# Editing a minibinder against a bacterial DUF695 domain-containing protein

The target, a DUF695 domain-containing protein: MNDDVMRTGWATATSRNATNGRVTIFRYIKDFDENFDRLDYPIRVIIVWEYDSETGMPAIDMRERMDATEDALSLVVEEDGFAILALVSTGENLREWTYYVASETEFMTRLNQALAGRPKLPVSIHICEDAQWAMYEEFKRNFRE

The starting binder: LKLDVPVDEDKLERLIARFLRGGDKGWESVYFPLDDDSGVWNYIVVKFRDEGDTVIIKARYAR

The two are predicted to dock like this:
């Protein structure tokens, strides 16, 4: 236990859809290492898993698949500081992982490596430049209020 | 919308609407994994860009 380096600075937040009362639960990095430079991570990647649930939240077996997928991805994608998992959301029939990464091409290479030999997943991968981390900052602004 | 590759158009339209930010923006990519028996992940990649009056959409196969 104590020899393991655990990531710290994660926080949680919850939002509620005013129209249907459904909730979304977020995990996100709140604190960054003082040596962290966002300029190294100008590409935003969102991996979207759309599932079917009457409550909007995934069943336990689906959540276990999502958690195993996250572990497999992070092991390869975040190696050597190539990327950082910044935000994870679950709710309203969507599980989303938001990574900020150094390059689109290398991210896709690492993703394919991480998921090789595993069953294909019902995901889509959304990539665009977000050098200012605007999405992450918009999320955090909403949480601070 | 007619594309040269098989893509779920309803899903694509929802995703474009969700991620379209308006105005002159850079290209955005959406990768859809192919469900095949190959053991490797192959994709249909859709790239789009909001030009204000129009949305430019390109689609192709990718590895």
């Amino acid at each position: 236990m104590n020899d393991d380096v655990m990531r710290t600075g994660w926080a949680t937040a919850t939002s509620r859809n005013a129209t249907n009362g459904r909730v979304t639960i977020f995990r996100y990095i709140k604190d960054f290492d003082e040596n962290f430079d966002r300029l190294d991570y100008p590409i935003r990647v969102i991996i979207v898993w759309e599932y079917d649930s009457e409550t909007g939240m995934p069943a336990i077996d689906m959540r276990e698949r999502m958690d195993a997928t996250e572990d497999a991805l992070s092991l390869v994608v975040e190696e050597d500081g190539f990327a950082i998992l910044a935000l994870v959301s679950t709710g309203e029939n969507l599980r989303e992982w938001t990574y900020y990464v150094a390059s689109e091409t290398e991210f896709m290479t690492r993703l394919n490596q991480a998921l090789a030999g595993r069953p294909k997943l019902p995901v889509s991968i959304h990539i665009c430049e977000d050098a200012q981390w605007a999405m992450y900052e918009e999320f955090k602004r909403n949480f601070r209020e | 919308l007619k594309l040269d590759v098989p893509v779920d158009e309803d899903k694509l339209e929802r995703l474009i609407a969700r991620f379209l930010r308006g105005g002159d923006k850079g290209w955005e990519s959406v990768y859809f994994p192919l469900d095949d028996d190959s053991g490797v992940w192959n994709y249909i990649v859709v790239k789009f860009r909001d030009e204000g009056d129009t949305v430019i959409i390109k689609a192709r196969y990718a590895r």

Every structure and binding outcome here comes from computation rather than measurement.

## Design 1: Y31G

What happens when Y31G removes a side chain from the binder's first strand?

Prediction: Computed binding goes down sharply. Y31 hydrogen-bonds to target E104, rests against M108, I125 and I127, and pairs its backbone with I125. The variant has no reliable placement, plausibly because glycine loses the side-chain contacts and loosens the strand. The starting binder remains the incumbent, the best design so far.

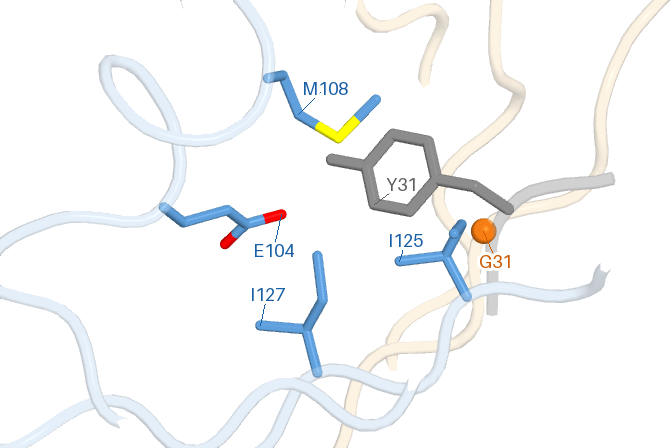
Y31G beside target E104, M108, I125 and I127, with the old side chain gray, the new residue orange and the target's residues blue. Only one of the repeated predictions is pictured each time, with dashes for its possible hydrogen bonds; the text follows the consensus of the predictions, so the two can differ.

## Design 2: W41H and R63L

How do the loop edits W41H and R63L fare?

Prediction: The modelled interaction gets much weaker, and the pose becomes uncertain. W41 lies against target L115, K120 and L121 and hydrogen-bonds to the L115 backbone, whereas binder R63 only grazes target N112. Losing tryptophan's broad ring is the likelier cause, though neither edit is isolated.

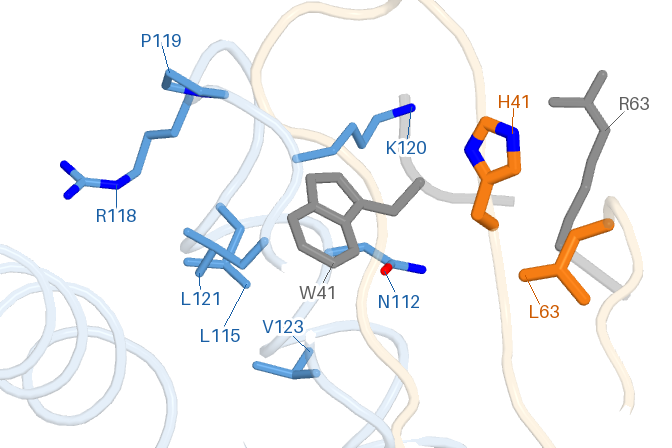
W41H and R63L, laid onto the incumbent's pose, near target N112, L115, K120 and L121.

## Design 3: R21E and Y31Q

What follows from R21E in the helix and Y31Q in the first strand?

Prediction: Predicted binding is weaker, with no dependable pose. Binder R21 has no steady target contact, so suspicion falls on Y31Q. Glutamine can form hydrogen bonds but has no ring to cover target M108, I125 and I127.

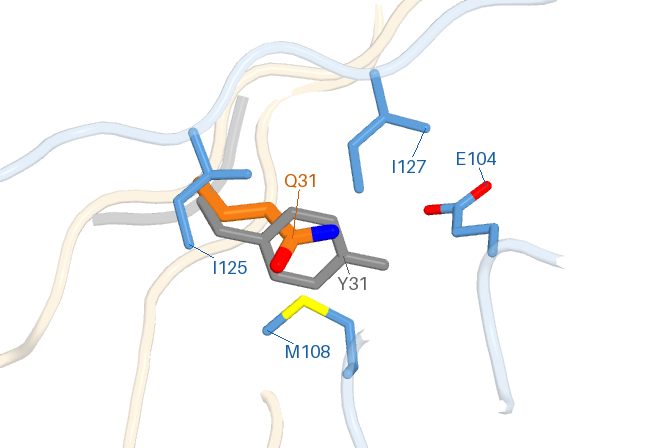
Y31Q with target E104, M108, I125 and I127.

## Design 4: S29R and V40D

What is the effect of S29R in the first strand with V40D in a loop?

Prediction: Computed binding goes down, and the new contacts cannot be assigned. S29 hydrogen-bonds to target E104 and pairs with the I127 backbone; binder V40 has a backbone hydrogen bond to target K120. Either arginine's bulk or aspartate's charge could disturb this arrangement.

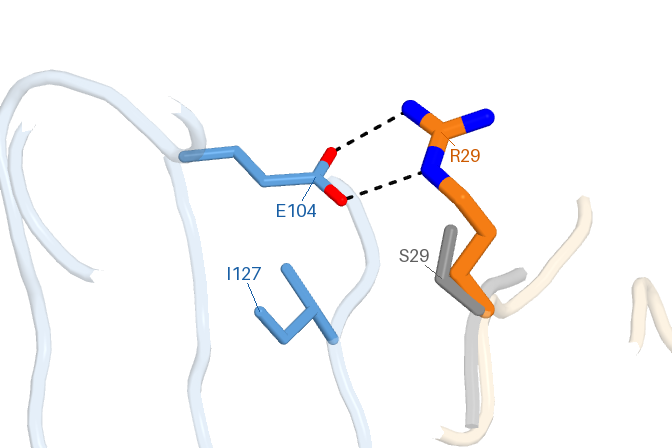
S29R with target E104 and I127.

## Design 5: P33E

What does P33E do at the end of the first strand?

Prediction: Predicted binding is much weaker. P33 sits against target V123, and the variant finds no convincing pose. A flexible, charged glutamate probably suits this nonpolar spot less than proline's compact ring.

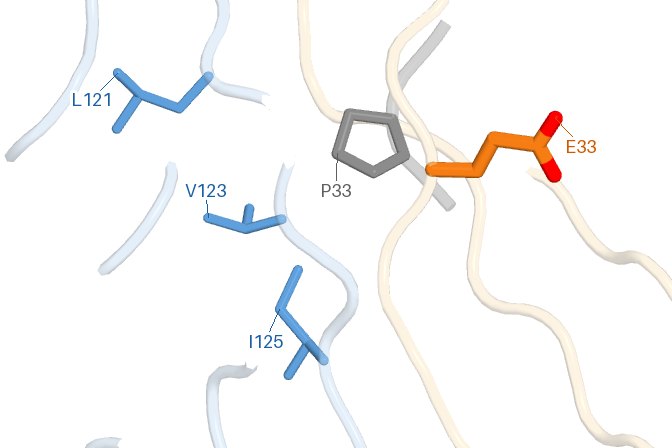
P33E, overlaid on the incumbent's pose, with target L121, V123 and I125.

## Design 6: G39P

How does the binder respond to the loop edit G39P?

Prediction: The modelled interaction gets much stronger. G39 only brushes target G117, while the proline variant forms a backbone hydrogen bond there. Proline restricts backbone motion and may hold the loop in a fitting shape.

Elsewhere, binder W27 gains contact with target I43, I127 and C128, while binder R14, L15 and R18 lose their respective contacts with target E50, H126 and E96. This design becomes the incumbent, carrying G39P forward.

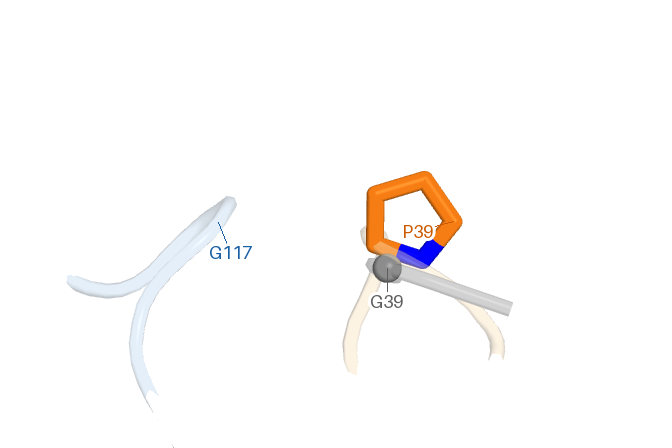
G39P with target G117.

## Design 7: S29R and K47S

What happens when S29R is paired with K47S in the second strand?

Prediction: Computed binding is about unchanged. K47's salt bridge to target E104 disappears, but binder R29 forms one and keeps the backbone pairing with target I127. One positive charge seems to stand in for another. Binder P39 and W41 also lose their hydrogen bonds to the target, and neither edit is kept.

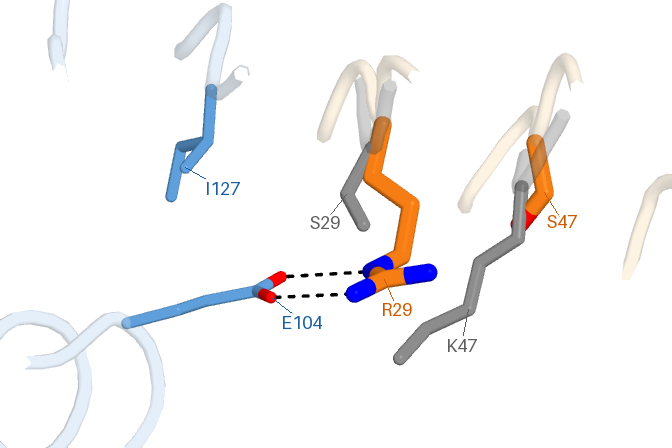
S29R and K47S with target E104 and I127.

## Design 8: W27L and F32Y

How do W27L in a loop and F32Y in the first strand compare with the incumbent?

Prediction: Predicted binding is far weaker, leaving the pose unresolved. W27 spans target I43, I127, C128 and E129, and binder F32 touches target S124. Leucine may cover too little surface, or tyrosine's added hydroxyl may fit poorly.

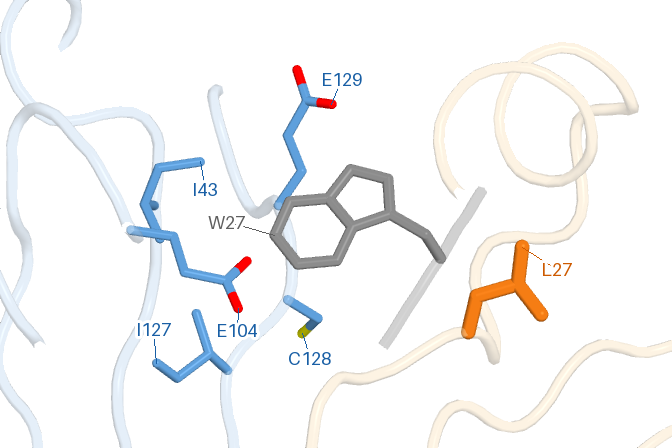
W27L with target I43, I127, C128 and E129.

## Design 9: R18G and Y31R

What comes of combining the helix edit R18G with Y31R?

Prediction: Computed binding goes down steeply, and no trustworthy pose emerges. Arginine at binder position 31 could in principle pair with target E104, but probably replaces the ring poorly against M108, I125 and I127. Binder R18 only skims target H126 here, though glycine could destabilize the binder's helix.

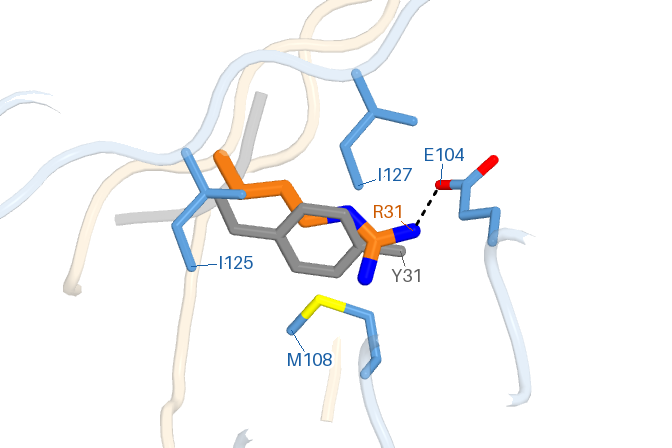
Y31R with target E104, M108, I125 and I127.

## Design 10: P33V

What happens when P33V puts a small nonpolar residue opposite target V123?

Prediction: The modelled interaction gets much weaker, with no settled placement. Since valine and glutamate both fall short, nonpolar character alone seems insufficient. The contact with target V123 may depend on proline's shape or backbone constraint.

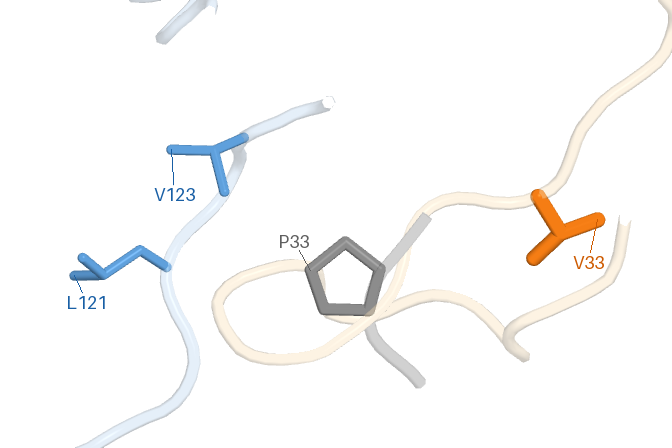
P33V, laid onto the incumbent's pose, with target L121 and V123.

## Design 11: D10E and P33V

How does P33V fare alongside D10E in the helix?

Prediction: Predicted binding is again much weaker, and the pose is uncertain. Binder D10 has no lasting target contact, and replacing the proline next to target V123 is enough to account for the loss.

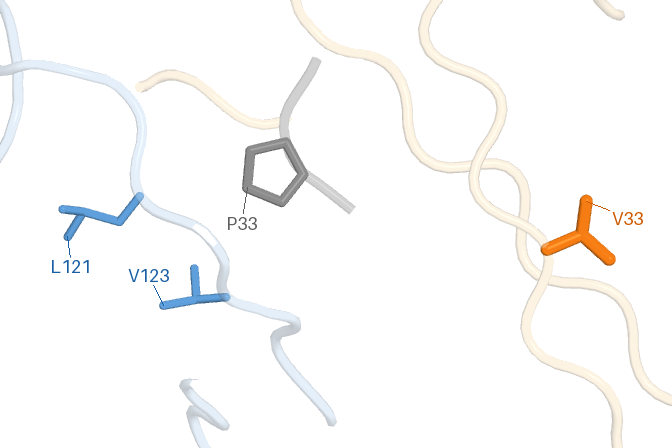
P33V, superimposed on the incumbent's pose, near target L121 and V123.

## Design 12: W27F

What does exchanging aromatic rings with W27F do?

Prediction: Computed binding goes down. Where tryptophan contacts target I43, I127, C128 and E129, phenylalanine only grazes the last two. The smaller ring apparently lacks the reach, and a new contact between binder R18 and target H126 does not make up for it.

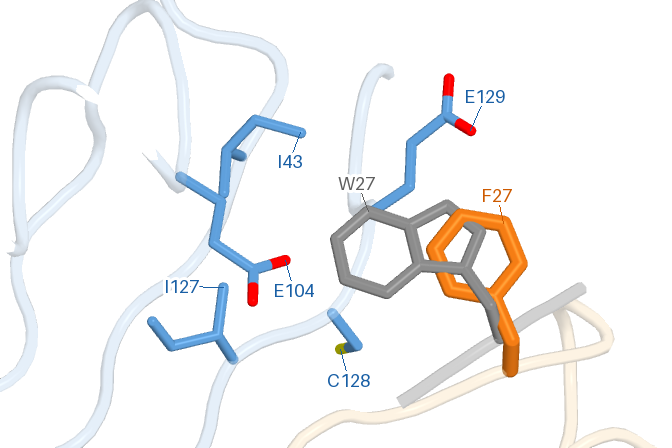
W27F with target I43, I127, C128 and E129.

## Design 13: E28D and S38A

What results from E28D in the first strand and S38A in a loop?

Prediction: The modelled interaction stays about level. Binder position 28 trades contact with target C128 for a hydrogen bond and packing at H126. Binder A38 keeps the backbone hydrogen bond to target K120, which needs no serine hydroxyl.

Binder R14, R18 and F19 gain contacts with target E50, E96 and I46, while binder W27 loses much of its packing. These shifts may cancel, and the incumbent stays.

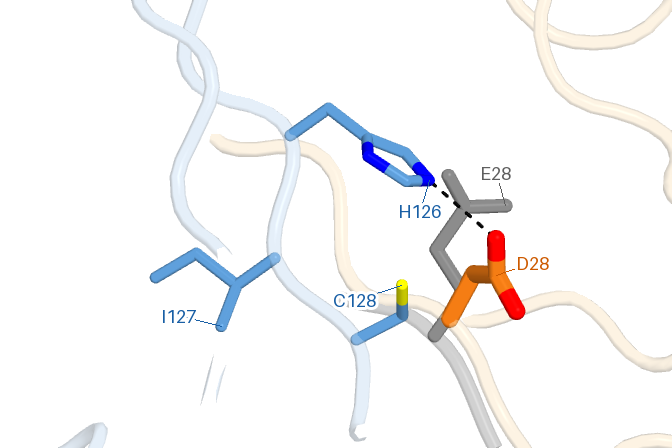
E28D with target H126, I127 and C128.

## Design 14: P33V and R63N

What happens when P33V comes with R63N at the binder's C-terminus?

Prediction: Predicted binding is far weaker, with no reliable pose. R63 hardly meets target N112, so the simplest explanation is again the loss of proline against target V123.

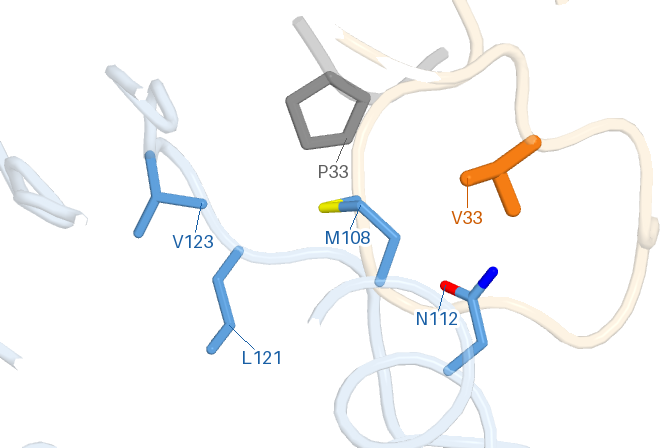
P33V, laid onto the incumbent's pose, with target M108, N112, L121 and V123.

## Design 15: L15A and G22E

How do the helix edits L15A and G22E fare?

Prediction: Computed binding goes up. Neither position has a steady contact in the incumbent, and A15 still has none, but E22 forms a salt bridge with target R44. Binder R14 and R18 regain their bridges to target E50 and E96, while binder W27 loses target I43.

Better charge pairing along the helix is a plausible cause, and replacing glycine may also steady it, but the edits' shares cannot be separated. Both pass into the new incumbent.

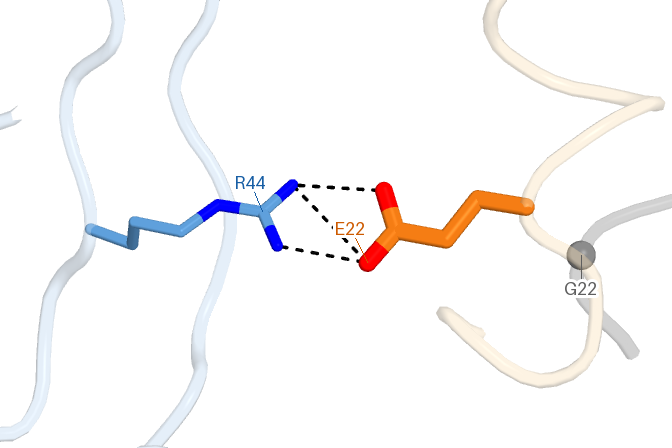
G22E with target R44.

## Design 16: E22Q and D50R

What follows from E22Q in the helix and D50R in the second strand?

Prediction: Predicted binding is about the same. Q22 replaces the salt bridge to target R44 with a hydrogen bond, and binder position 50 has no steady contact either way. A neutral polar partner for R44 may therefore suffice. The incumbent keeps E22 and D50.

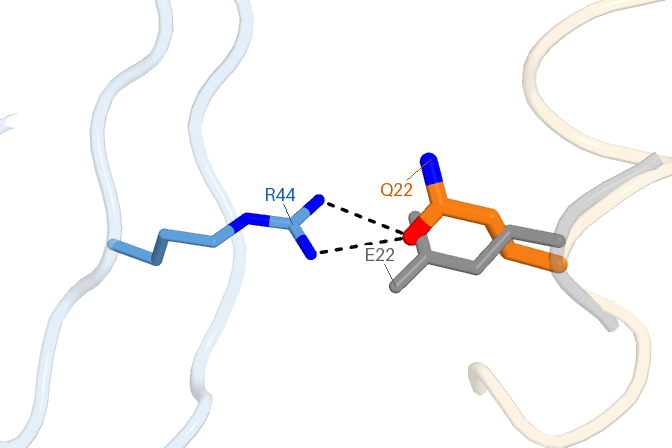
E22Q with target R44.

## Design 17: R18K and Y31I

What do R18K in the helix and Y31I in the first strand do together?

Prediction: The modelled interaction gets much weaker. I31 retains the backbone pairing and the contacts with target M108, I125 and I127, but loses the hydrogen bond and packing at E104. Binder K18 lacks arginine's contacts with target E96 and H126 and sits near the like-charged R44. Both lost polar contacts and repulsion could contribute.

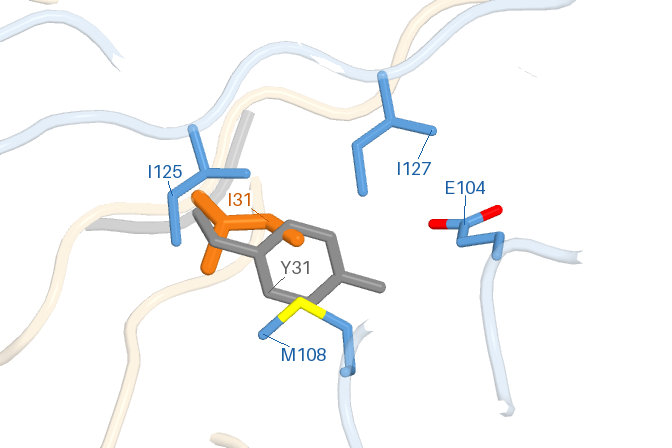
Y31I with target E104, M108, I125 and I127.

## Design 18: D24I and R63N

What is the effect of the loop edits D24I and R63N?

Prediction: Predicted binding is stronger. D24 has no steady contact, whereas I24 settles against target C128; binder position 63 still only brushes target N112. Binder K25 no longer sits close to the like-charged target R44, although binder R14 and R18 lose some packing.

The nonpolar contact and reduced repulsion probably explain the gain, but D24I is not tested alone. Both edits join the incumbent.

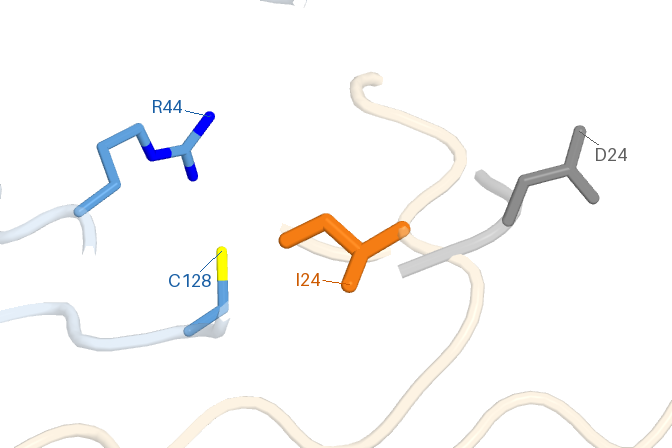
D24I with target R44 and C128.

## Design 19: E22R and Y31S

How does the binder respond to E22R with Y31S?

Prediction: Computed binding goes down sharply, and the variant cannot be placed with confidence. E22R turns the partner of target R44 into a like charge, while serine is probably too small to cover target M108, I125 and I127 or to reach E104. Either edit could be responsible.

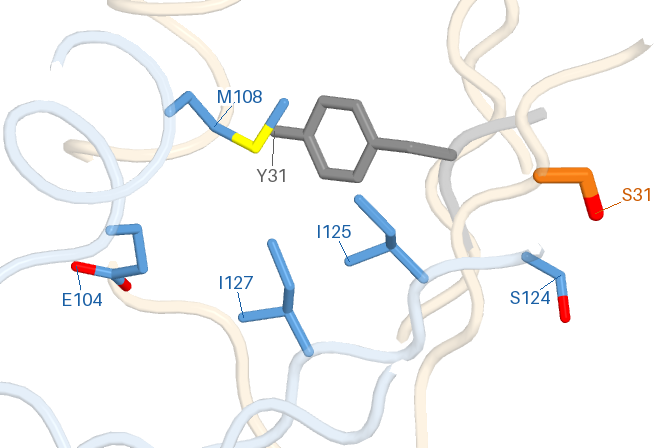
Y31S with target E104, M108, I125 and I127.

## The final design: L15A, G22E, D24I, G39P and R63N

Design 18 is the best overall. Its interface is confidently modelled, and its predicted binding is much stronger than the starting binder's.

Final sequence: LKLDVPVDEDKLERAIARFLREGIKGWESVYFPLDDDSPVWNYIVVKFRDEGDTVIIKARYAN

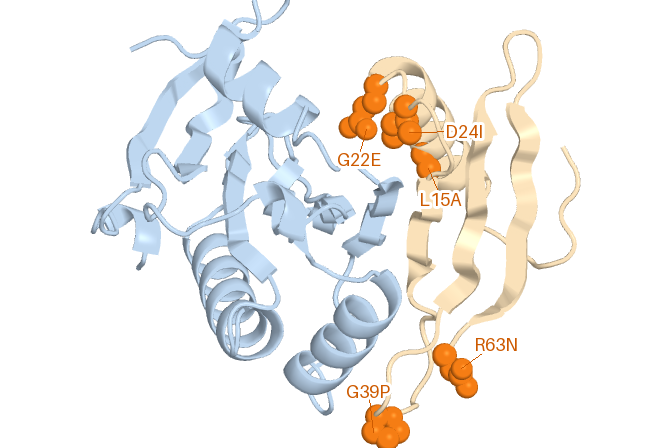
The final complex, with the target pale blue, the binder pale orange and side chains that differ from the start as orange spheres.

## What this target wants from a binder

The predictions favor a binder strand that pairs its backbone with target I125 and I127. On it, Y31 supplies both a ring for the nonpolar patch around target M108 and a hydroxyl for E104. Binder P33 fits against target V123, where neither valine nor glutamate substitutes.

In the following loop, proline is favored at binder position 39, probably for its rigidity, since its hydrogen bond is not among the final contacts. A broad ring at 41 appears to suit target L115, K120 and L121. Binder D36 bridges to target K120, and binder Y43 meets target M108 and N112, though neither is edited.

Along the helix, the predictions favor complementary partners: binder R14 for target E50, binder R18 for target E96, and glutamate or glutamine at binder position 22 for target R44. A nonpolar side chain at binder position 24 appears to suit target C128. These preferences rest on modelled contacts and paired edits.

The predictions argue against replacing binder Y31 or P33, or shrinking W27, although its contacts vary between designs. More tentatively, they disfavor shrinking binder W41 or placing positive charge beside target R44.